The target is the putative HNH nuclease YajD from Eubacteriales, possibly a single domain of it: MRIELFDAIKQGDTRKFYKSKEWLAKRSQIKIRDNNECQKCKRRGRYSKATCVHHKKHLKDYPELALTDDNLESLCDPCHNEEHPEKLIKKESSKKFINEERWE

The starting binder is a nanobody, numbered sequentially along its chain: QVQLQESGGGLVQAGGSLRLSCTYSGQIGDDYVFGWFRQAPGKERETVATIYLLFGTTQYADAVKGRFTISRDNAKDTVYLEMNSLKPEDTAVYYCASIPVTEDPRDEMNWGQGTQVTVSS

Computed backbone of the complex, before any changes:
């Protein structure tokens, strides 16, 4: 990973990382690895299409694992929300940003 | 829009080799990830290998590392899976699939029809 992306993550500016080609390519590799399915739903015996790729160890705490395959899994929005219960307390966004990706 | 056609499957003895081909059509750039998958009877489909066409970066399932190689040939619009040191456990229908690299999280996978690989003991 480029040093500029690593430094941006450490400074709390993760937007640069999530917009990078390195992330978008890795996200697609993980989605195809996971058969474009939410992995938490699959473990529960259900099907749900993946809508994001989640860092198991949080990006800001473990920037060295930002592109590590074993630290990444595909999730749907509800399962992603379960991994971030602090975000569920704040306002429910009803915005219509159809193509906006949920980031970790 | 992207159409995928697998070829190169067949019957081979254990220890042998095969090369699978996935020919793609349509005007695609290098912002695609391709993968090979396999499904044995009574088992779930599993990922074998992936390649990001732009950077050439690859991933492999642990069960095939050191034996299988995924690669591409830009001139022929083809992604290959070279399979060496084949084992009976590698017997499966092998599928090629692709997904675009975009900011749009609603990507859909495109699948080929599959090609049978049978490894006799």
């Amino acid at each position: 990973m480029r040093i500029e992306l690593f430094d941006a993550i450490k400074q709390g500016d993760t937007r640069k990382f999530y917009k990078s080609k390195e992330w978008l390519a890795k996200r697609s590799q993980i989605k195809i690895r996971d058969n474009n399915e939410c992995q938490k739903c699959k473990r529960r015996g259900r099907y749900s299409k993946a809508t994001c790729v989640h860092h198991k160890k949080h990006l800001k705490d473990y920037p060295e694992l930002a592109l590590t395959d074993d630290n990444l899994e595909s999730l749907c929005d509800p399962c992603h929300n379960e991994e971030h219960p602090e975000k569920l307390i704040k306002k429910e966004s009803s915005k219509k940003f159809i193509n906006e990706e949920r980031w970790e | 829009q992207v159409q995928l056609q697998e070829s190169g499957g067949g019957l081979v003895q254990a220890g042998g080799s095969l090369r699978l081909s996935c020919t793609y059509s349509g005007q695609i750039g290098d912002d695609y990830v391709f993968g090979w998958f396999r499904q044995a009877p009574g088992k779930e489909r599993e990922t074998v290998a992936t390649i990001y066409l732009l950077f050439g970066t690859t991933q492999y399932a642990d069960a095939v590392k050191g034996r299988f190689t995924i690669s591409r040939d830009n001139a022929k619009d083809t992604v290959y899976l070279e399979m060496n040191s084949l084992k009976p456990e590698d017997t499966a229908v092998y599928y090629c699939a692709s997904i675009p690299v975009t900011e749009d999280p609603r990507d859909e996978m495109n699948w080929g029809q599959g090609t049978q690989v049978t490894v006799s003991s």

Every structure and outcome here is a model's prediction, and none has been measured.

The first round puts leucine in place of Gln59, a CDR2 residue that rests against target Gln29 and Asp69 and hydrogen-bonds to the latter. Is predicted binding up, down, or flat? Up, and this becomes the baseline. Leucine gives up the hydrogen bond but keeps both neighbors and adds target Arg33. Nonpolar packing may be worth more here than that bond.

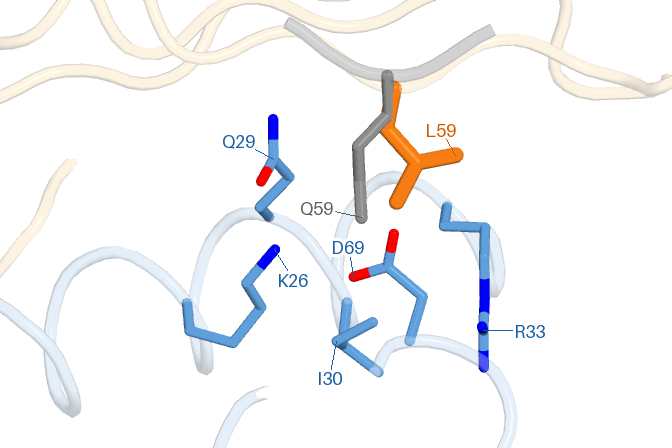
Leucine in place of Gln59 near target Gln29, Arg33 and Asp69, with the old side chain gray, the new one orange and the target blue. Only one of the repeated predictions is pictured each time, with dashes for its possible hydrogen bonds; the text goes by what most predictions agree on, which may be fewer bonds.

Asp107, in CDR3, only grazes target Lys31 and Asn36. Can you tell whether tyrosine in its place damages the interface? Yes, predicted binding suffers, and aspartate stays. The ring merely brushes Lys31, and binder Met109 loses its packing on target Asn36, so the added bulk may unsettle the loop.

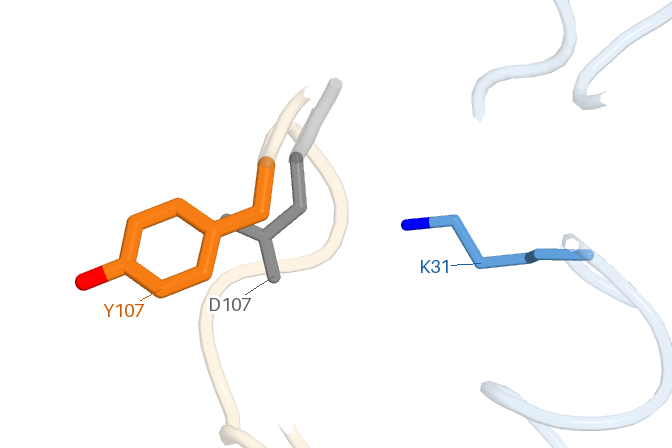
Tyrosine in place of Asp107, beside target Lys31.

Val33, in CDR1, lies against target Ser28, Gln29 and Ile32. Would aspartate in its place help or hurt? It hurts predicted binding badly, and valine stays. The variant cannot be placed reliably on the target, probably because burying a charge beside Ile32 is costly.

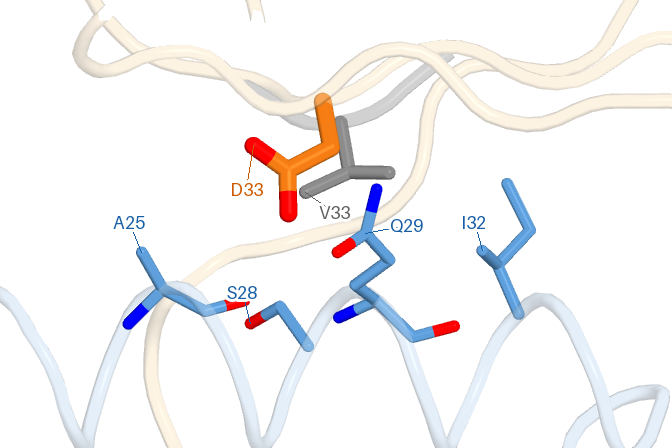
Aspartate in place of Val33, overlaid on the baseline pose near target Ser28, Gln29 and Ile32.

Leu54, in CDR2, has no lasting contact with the target. With glycine in its place, does predicted binding rise, fall, or hold? It rises, and Gly54 joins the baseline. Glycine makes no steady contact either, so the interface does not explain the gain. It may let the loop turn more comfortably.

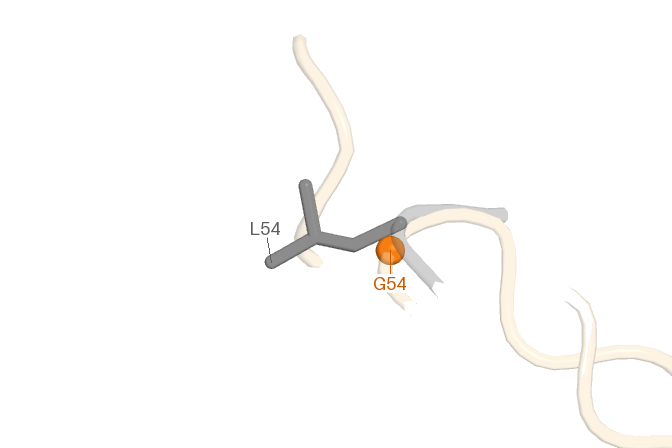
Glycine in place of Leu54, with no target residue close enough to draw.

Thr50, in CDR2, hydrogen-bonds to target Gln29 and leans on Ile32. Does tyrosine in its place harm the interaction? Yes, predicted binding suffers heavily, and we keep threonine. No dependable arrangement of the complex emerges, which suggests that the ring has too little room against the target helix.

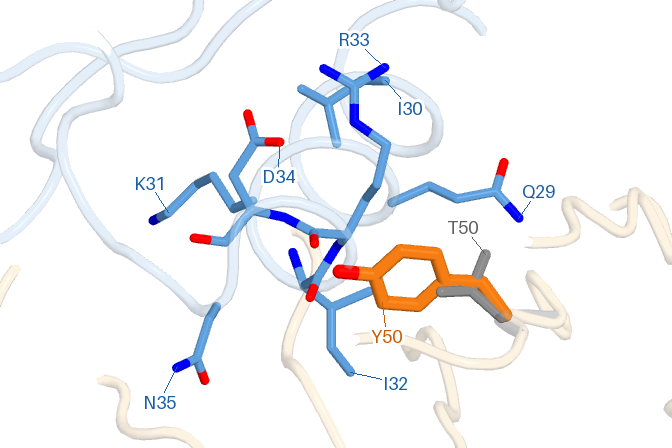
Tyrosine in place of Thr50, overlaid on the baseline pose beside target residues Gln29 to Asn35.

Arg106, in CDR3, makes only glancing contact with target Lys31 and Lys49. Would glutamate in its place help or hurt? Neither, really, in the prediction, so arginine remains. Glutamate forms a salt bridge and a backbone hydrogen bond with Lys49. However, binder Thr47 and Glu103 lose hydrogen bonds to target Ile32 and Arg27 respectively, which may cancel the benefit.

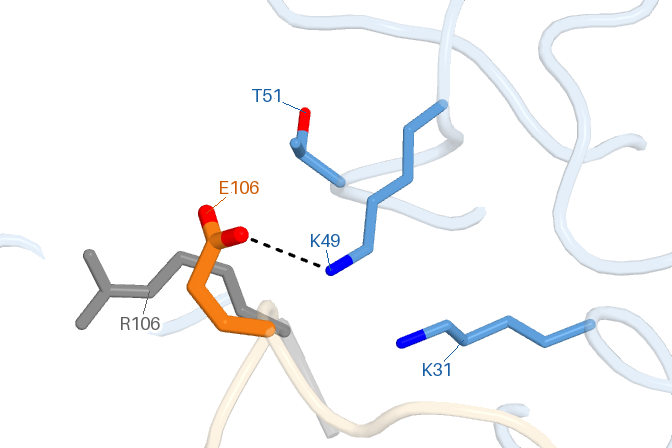
Glutamate in place of Arg106, near target Lys31, Lys49 and Thr51.

Next door in CDR3, Glu108 forms a salt bridge with target Lys49. Up, down, or flat with leucine in its place? Predicted binding is down, and glutamate stays. Leucine finds no stable partner, and among other shifts binder Ile99 and Pro100 lose their hold on target Ser28. The charge pair probably helps anchor the loop.

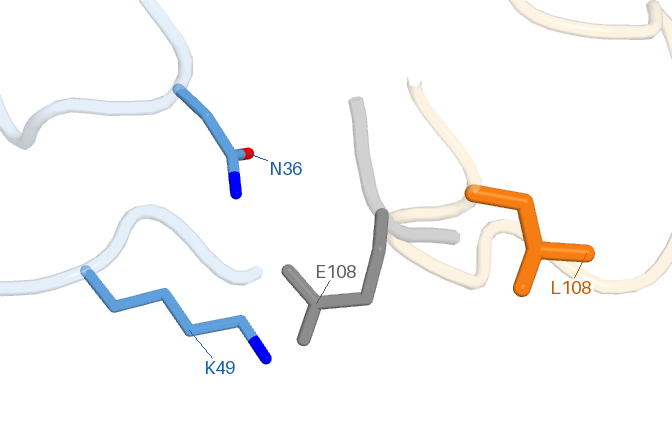
Leucine in place of Glu108, near target Asn36 and Lys49.

Gly35, at the end of CDR1, is just within reach of target Ile32. Can you say whether tyrosine in its place damages the interface? Yes, predicted binding drops sharply, so glycine is kept. The variant has no trustworthy placement on the target. The absence of a side chain may be what leaves room for Ile32.

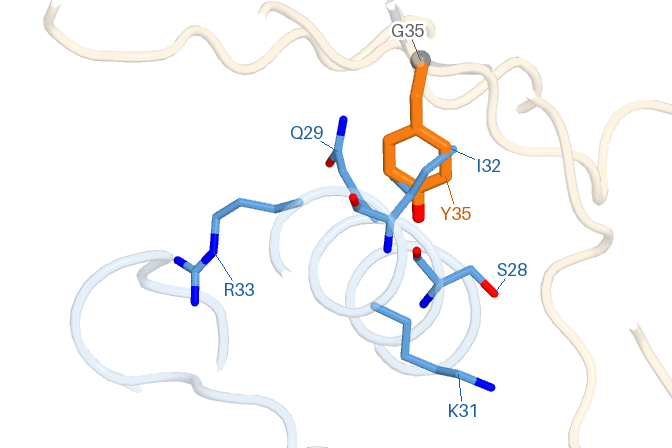
Tyrosine in place of Gly35, overlaid on the baseline pose near target Lys31, Ile32 and Arg33.

Val101, in CDR3, nestles against target Leu24 and Ala25. Would threonine in its place help or hurt? It hurts predicted binding greatly, and the baseline stands. Threonine touches Ala25 and Ser28 but loses Leu24. Since the two side chains are nearly the same shape, the likely trouble is a hydroxyl on a nonpolar patch.

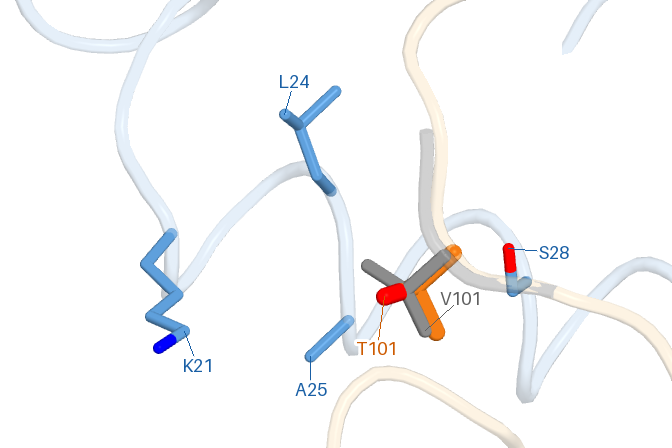
Threonine in place of Val101, near target Leu24, Ala25 and Ser28.

We return to Val33 and its contacts with target Ser28, Gln29 and Ile32. Where does predicted binding go with serine in its place? It stays about flat, and valine remains. Serine loses Ile32 but still meets the other two and hydrogen-bonds to Ser28. That bond may offset the lost packing, without the cost of aspartate's charge.

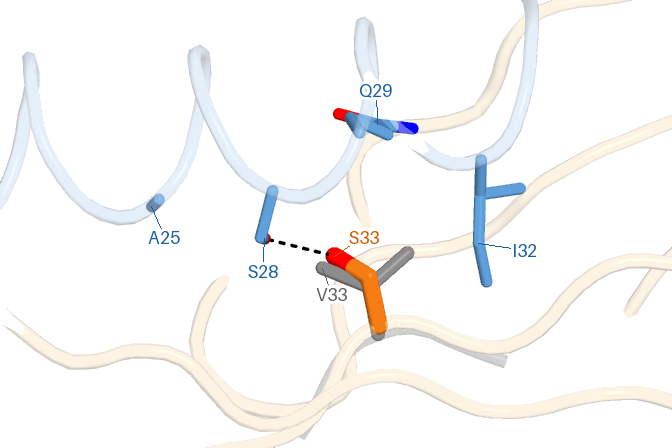
Serine in place of Val33, near target Ser28, Gln29 and Ile32.

Ser98, at the base of CDR3, lightly brushes target Ile32. Is arginine in its place harmful? Yes, predicted binding is much weaker, and serine stays. Arginine makes no consistent contact, the nanobody shifts on the target, and binder Val33 comes away from target Ser28 and Ile32. A new salt bridge from binder Lys65 to target Asp70 does not make up for it. The long, charged side chain probably cannot fit the original arrangement.

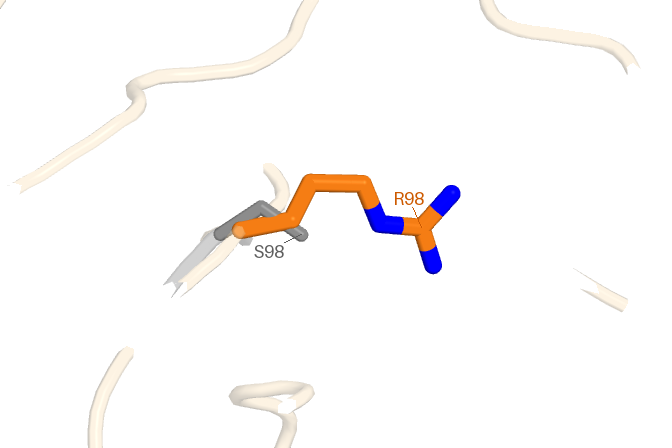
Arginine in place of Ser98, with the earlier binder overlaid on the variant's pose and no target residue close enough to draw.

Phe55, in CDR2, sits against target Lys21 and Glu22. Would tyrosine in its place help or hurt? Predicted binding hardly moves, so we keep phenylalanine. Tyrosine retains Glu22 and lets go of Lys21. This edge of the interface seems open enough to accept a hydroxyl.

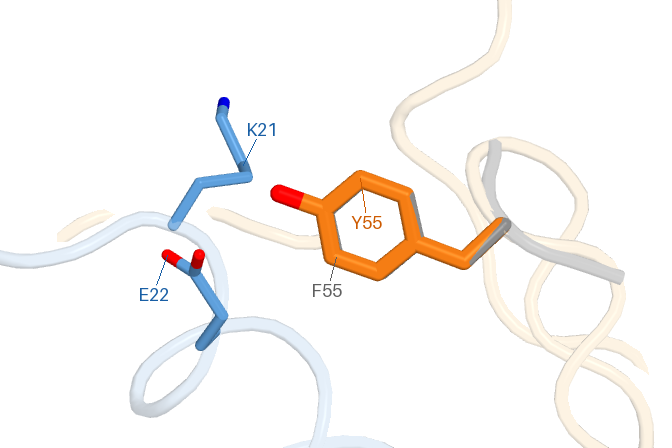
Tyrosine in place of Phe55, beside target Lys21 and Glu22.

Consider Val101 again, resting on target Leu24 and Ala25. Up, down, or flat with glutamine in its place? Predicted binding is far down, and valine stays. No convincing complex is found. Together with threonine, this suggests that the patch needs a nonpolar partner.

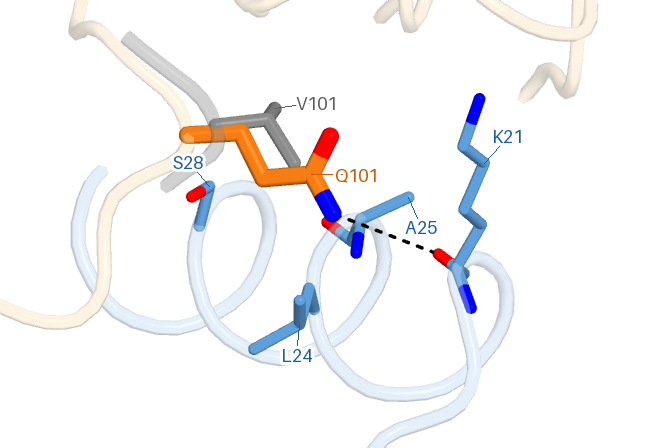
Glutamine in place of Val101, near target Lys21, Leu24, Ala25 and Ser28.

Leu59 lies across target Gln29, Arg33 and Asp69. Can you tell whether tyrosine in its place damages the interface? Yes, predicted binding weakens, and leucine is retained. The ring keeps only Arg33, and binder Thr47 loses its hydrogen bond to the backbone of target Ile32. A compact, branched side chain appears to fit better than either this ring or the original amide.

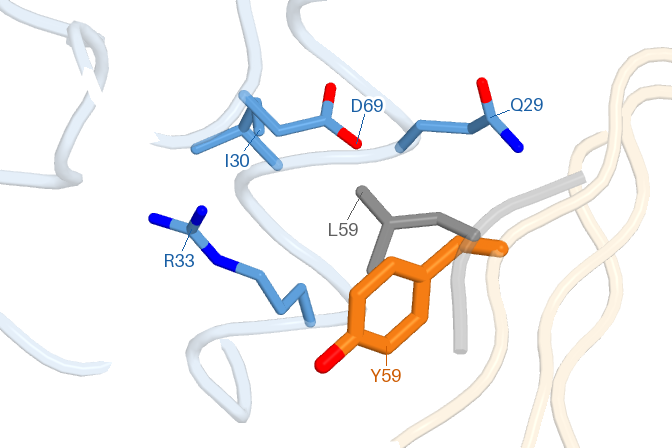
Tyrosine in place of Leu59, near target Gln29, Arg33 and Asp69.

Met109, in CDR3, meets target Ile32, Asn35 and Asn36. Would phenylalanine in its place help or hurt? It helps predicted binding, and Phe109 enters the baseline. The ring keeps all three partners and adds target Lys31, while binder Thr57 takes over from Thr50 in hydrogen-bonding to target Gln29. A broad, rigid side chain probably covers this surface more fully.

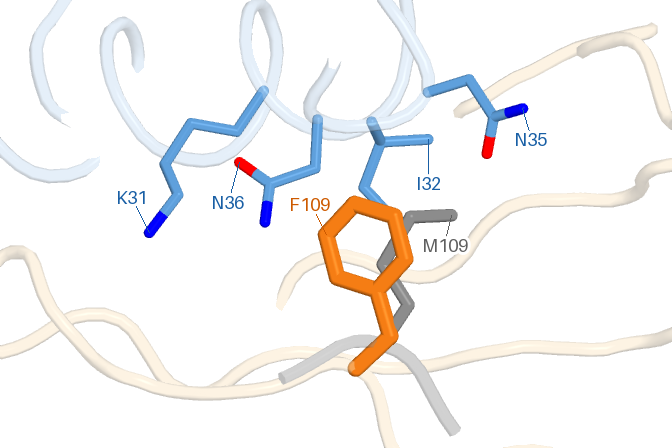
Phenylalanine in place of Met109, among target Lys31, Ile32, Asn35 and Asn36.

In this baseline, Asp107 has a backbone hydrogen bond with target Lys31. Does predicted binding climb, drop, or hold with glutamate in its place? It roughly holds, and aspartate stays. That bond survives, though the one between binder Pro100 and target Ser28 goes. Unlike tyrosine, a slightly longer acid seems to leave the loop largely undisturbed.

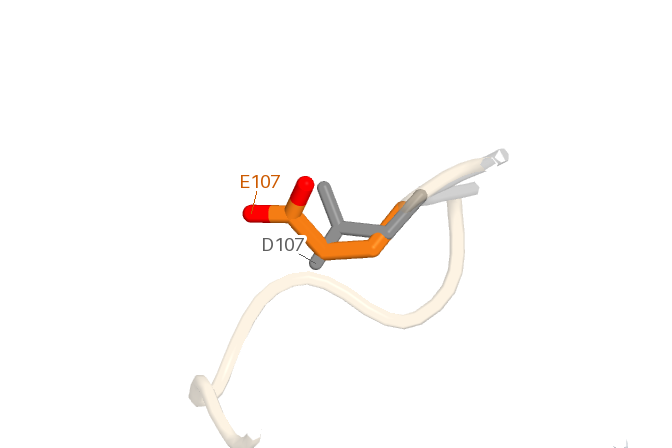
Glutamate in place of Asp107, with no target residue close enough to draw.

Pro100, in CDR3, has that backbone hydrogen bond with target Ser28. Does tyrosine in its place damage the interaction? Yes, predicted binding suffers, and proline is kept. Tyrosine settles on no target residue, and binder Glu108 loses its salt bridge to target Lys49. Proline's rigidity may hold CDR3 in a shape that follows the target.

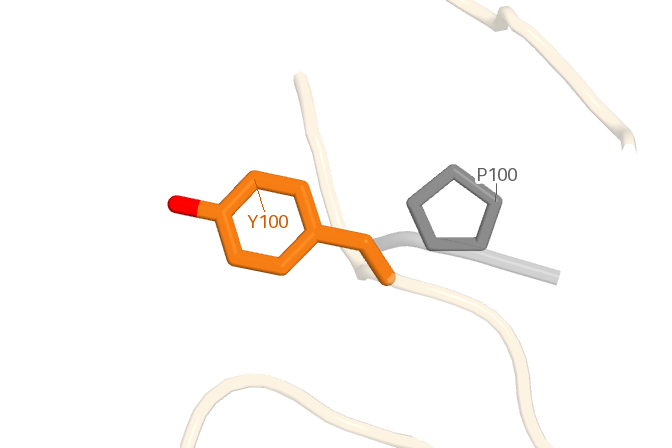
Tyrosine in place of Pro100, with no target residue close enough to draw.

The best design therefore carries Gly54, Leu59 and Phe109. It is predicted to bind far better than the starting nanobody, and its modelled interface is well defined: QVQLQESGGGLVQAGGSLRLSCTYSGQIGDDYVFGWFRQAPGKERETVATIYLGFGTTLYADAVKGRFTISRDNAKDTVYLEMNSLKPEDTAVYYCASIPVTEDPRDEFNWGQGTQVTVSS

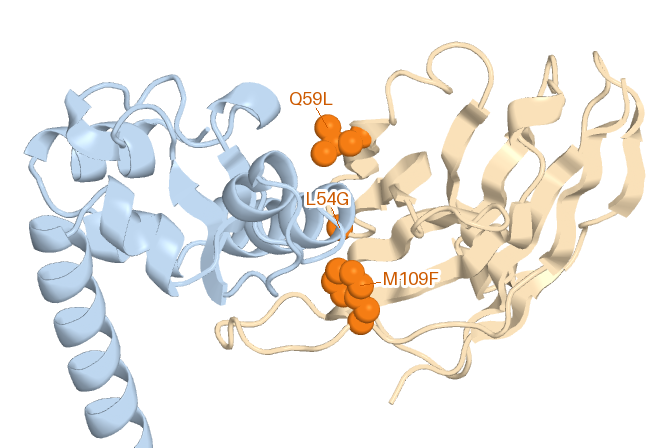
The final complex, with the target pale blue, the binder pale orange and the side chains that differ from the start as orange spheres.

So what does this target want from a binder? The predictions favor close, largely nonpolar cover for the helix running through target Leu24 to Arg33. Target Ile32 is the center, surrounded by binder Val33, Phe37, Thr47, Thr50, Ile99 and Phe109. Among the side chains tried, the binder does best with an aromatic ring at 109, leucine at 59, and valine at 101 against target Leu24 and Ala25. Position 33 accepts a small, uncharged residue, either valine or serine.

Around that core, the predictions favor proline at binder position 100, an acid at 107, glutamate at 108 to pair with target Lys49, and glycine at 54 for reasons the contacts do not reveal. Positions 55 and 106 tolerate the alternatives tried. What the predictions disfavor is bulk at 35, 50 and 98, tyrosine at 59, 100 and 107, a negative charge at 33, and a polar side chain at 101.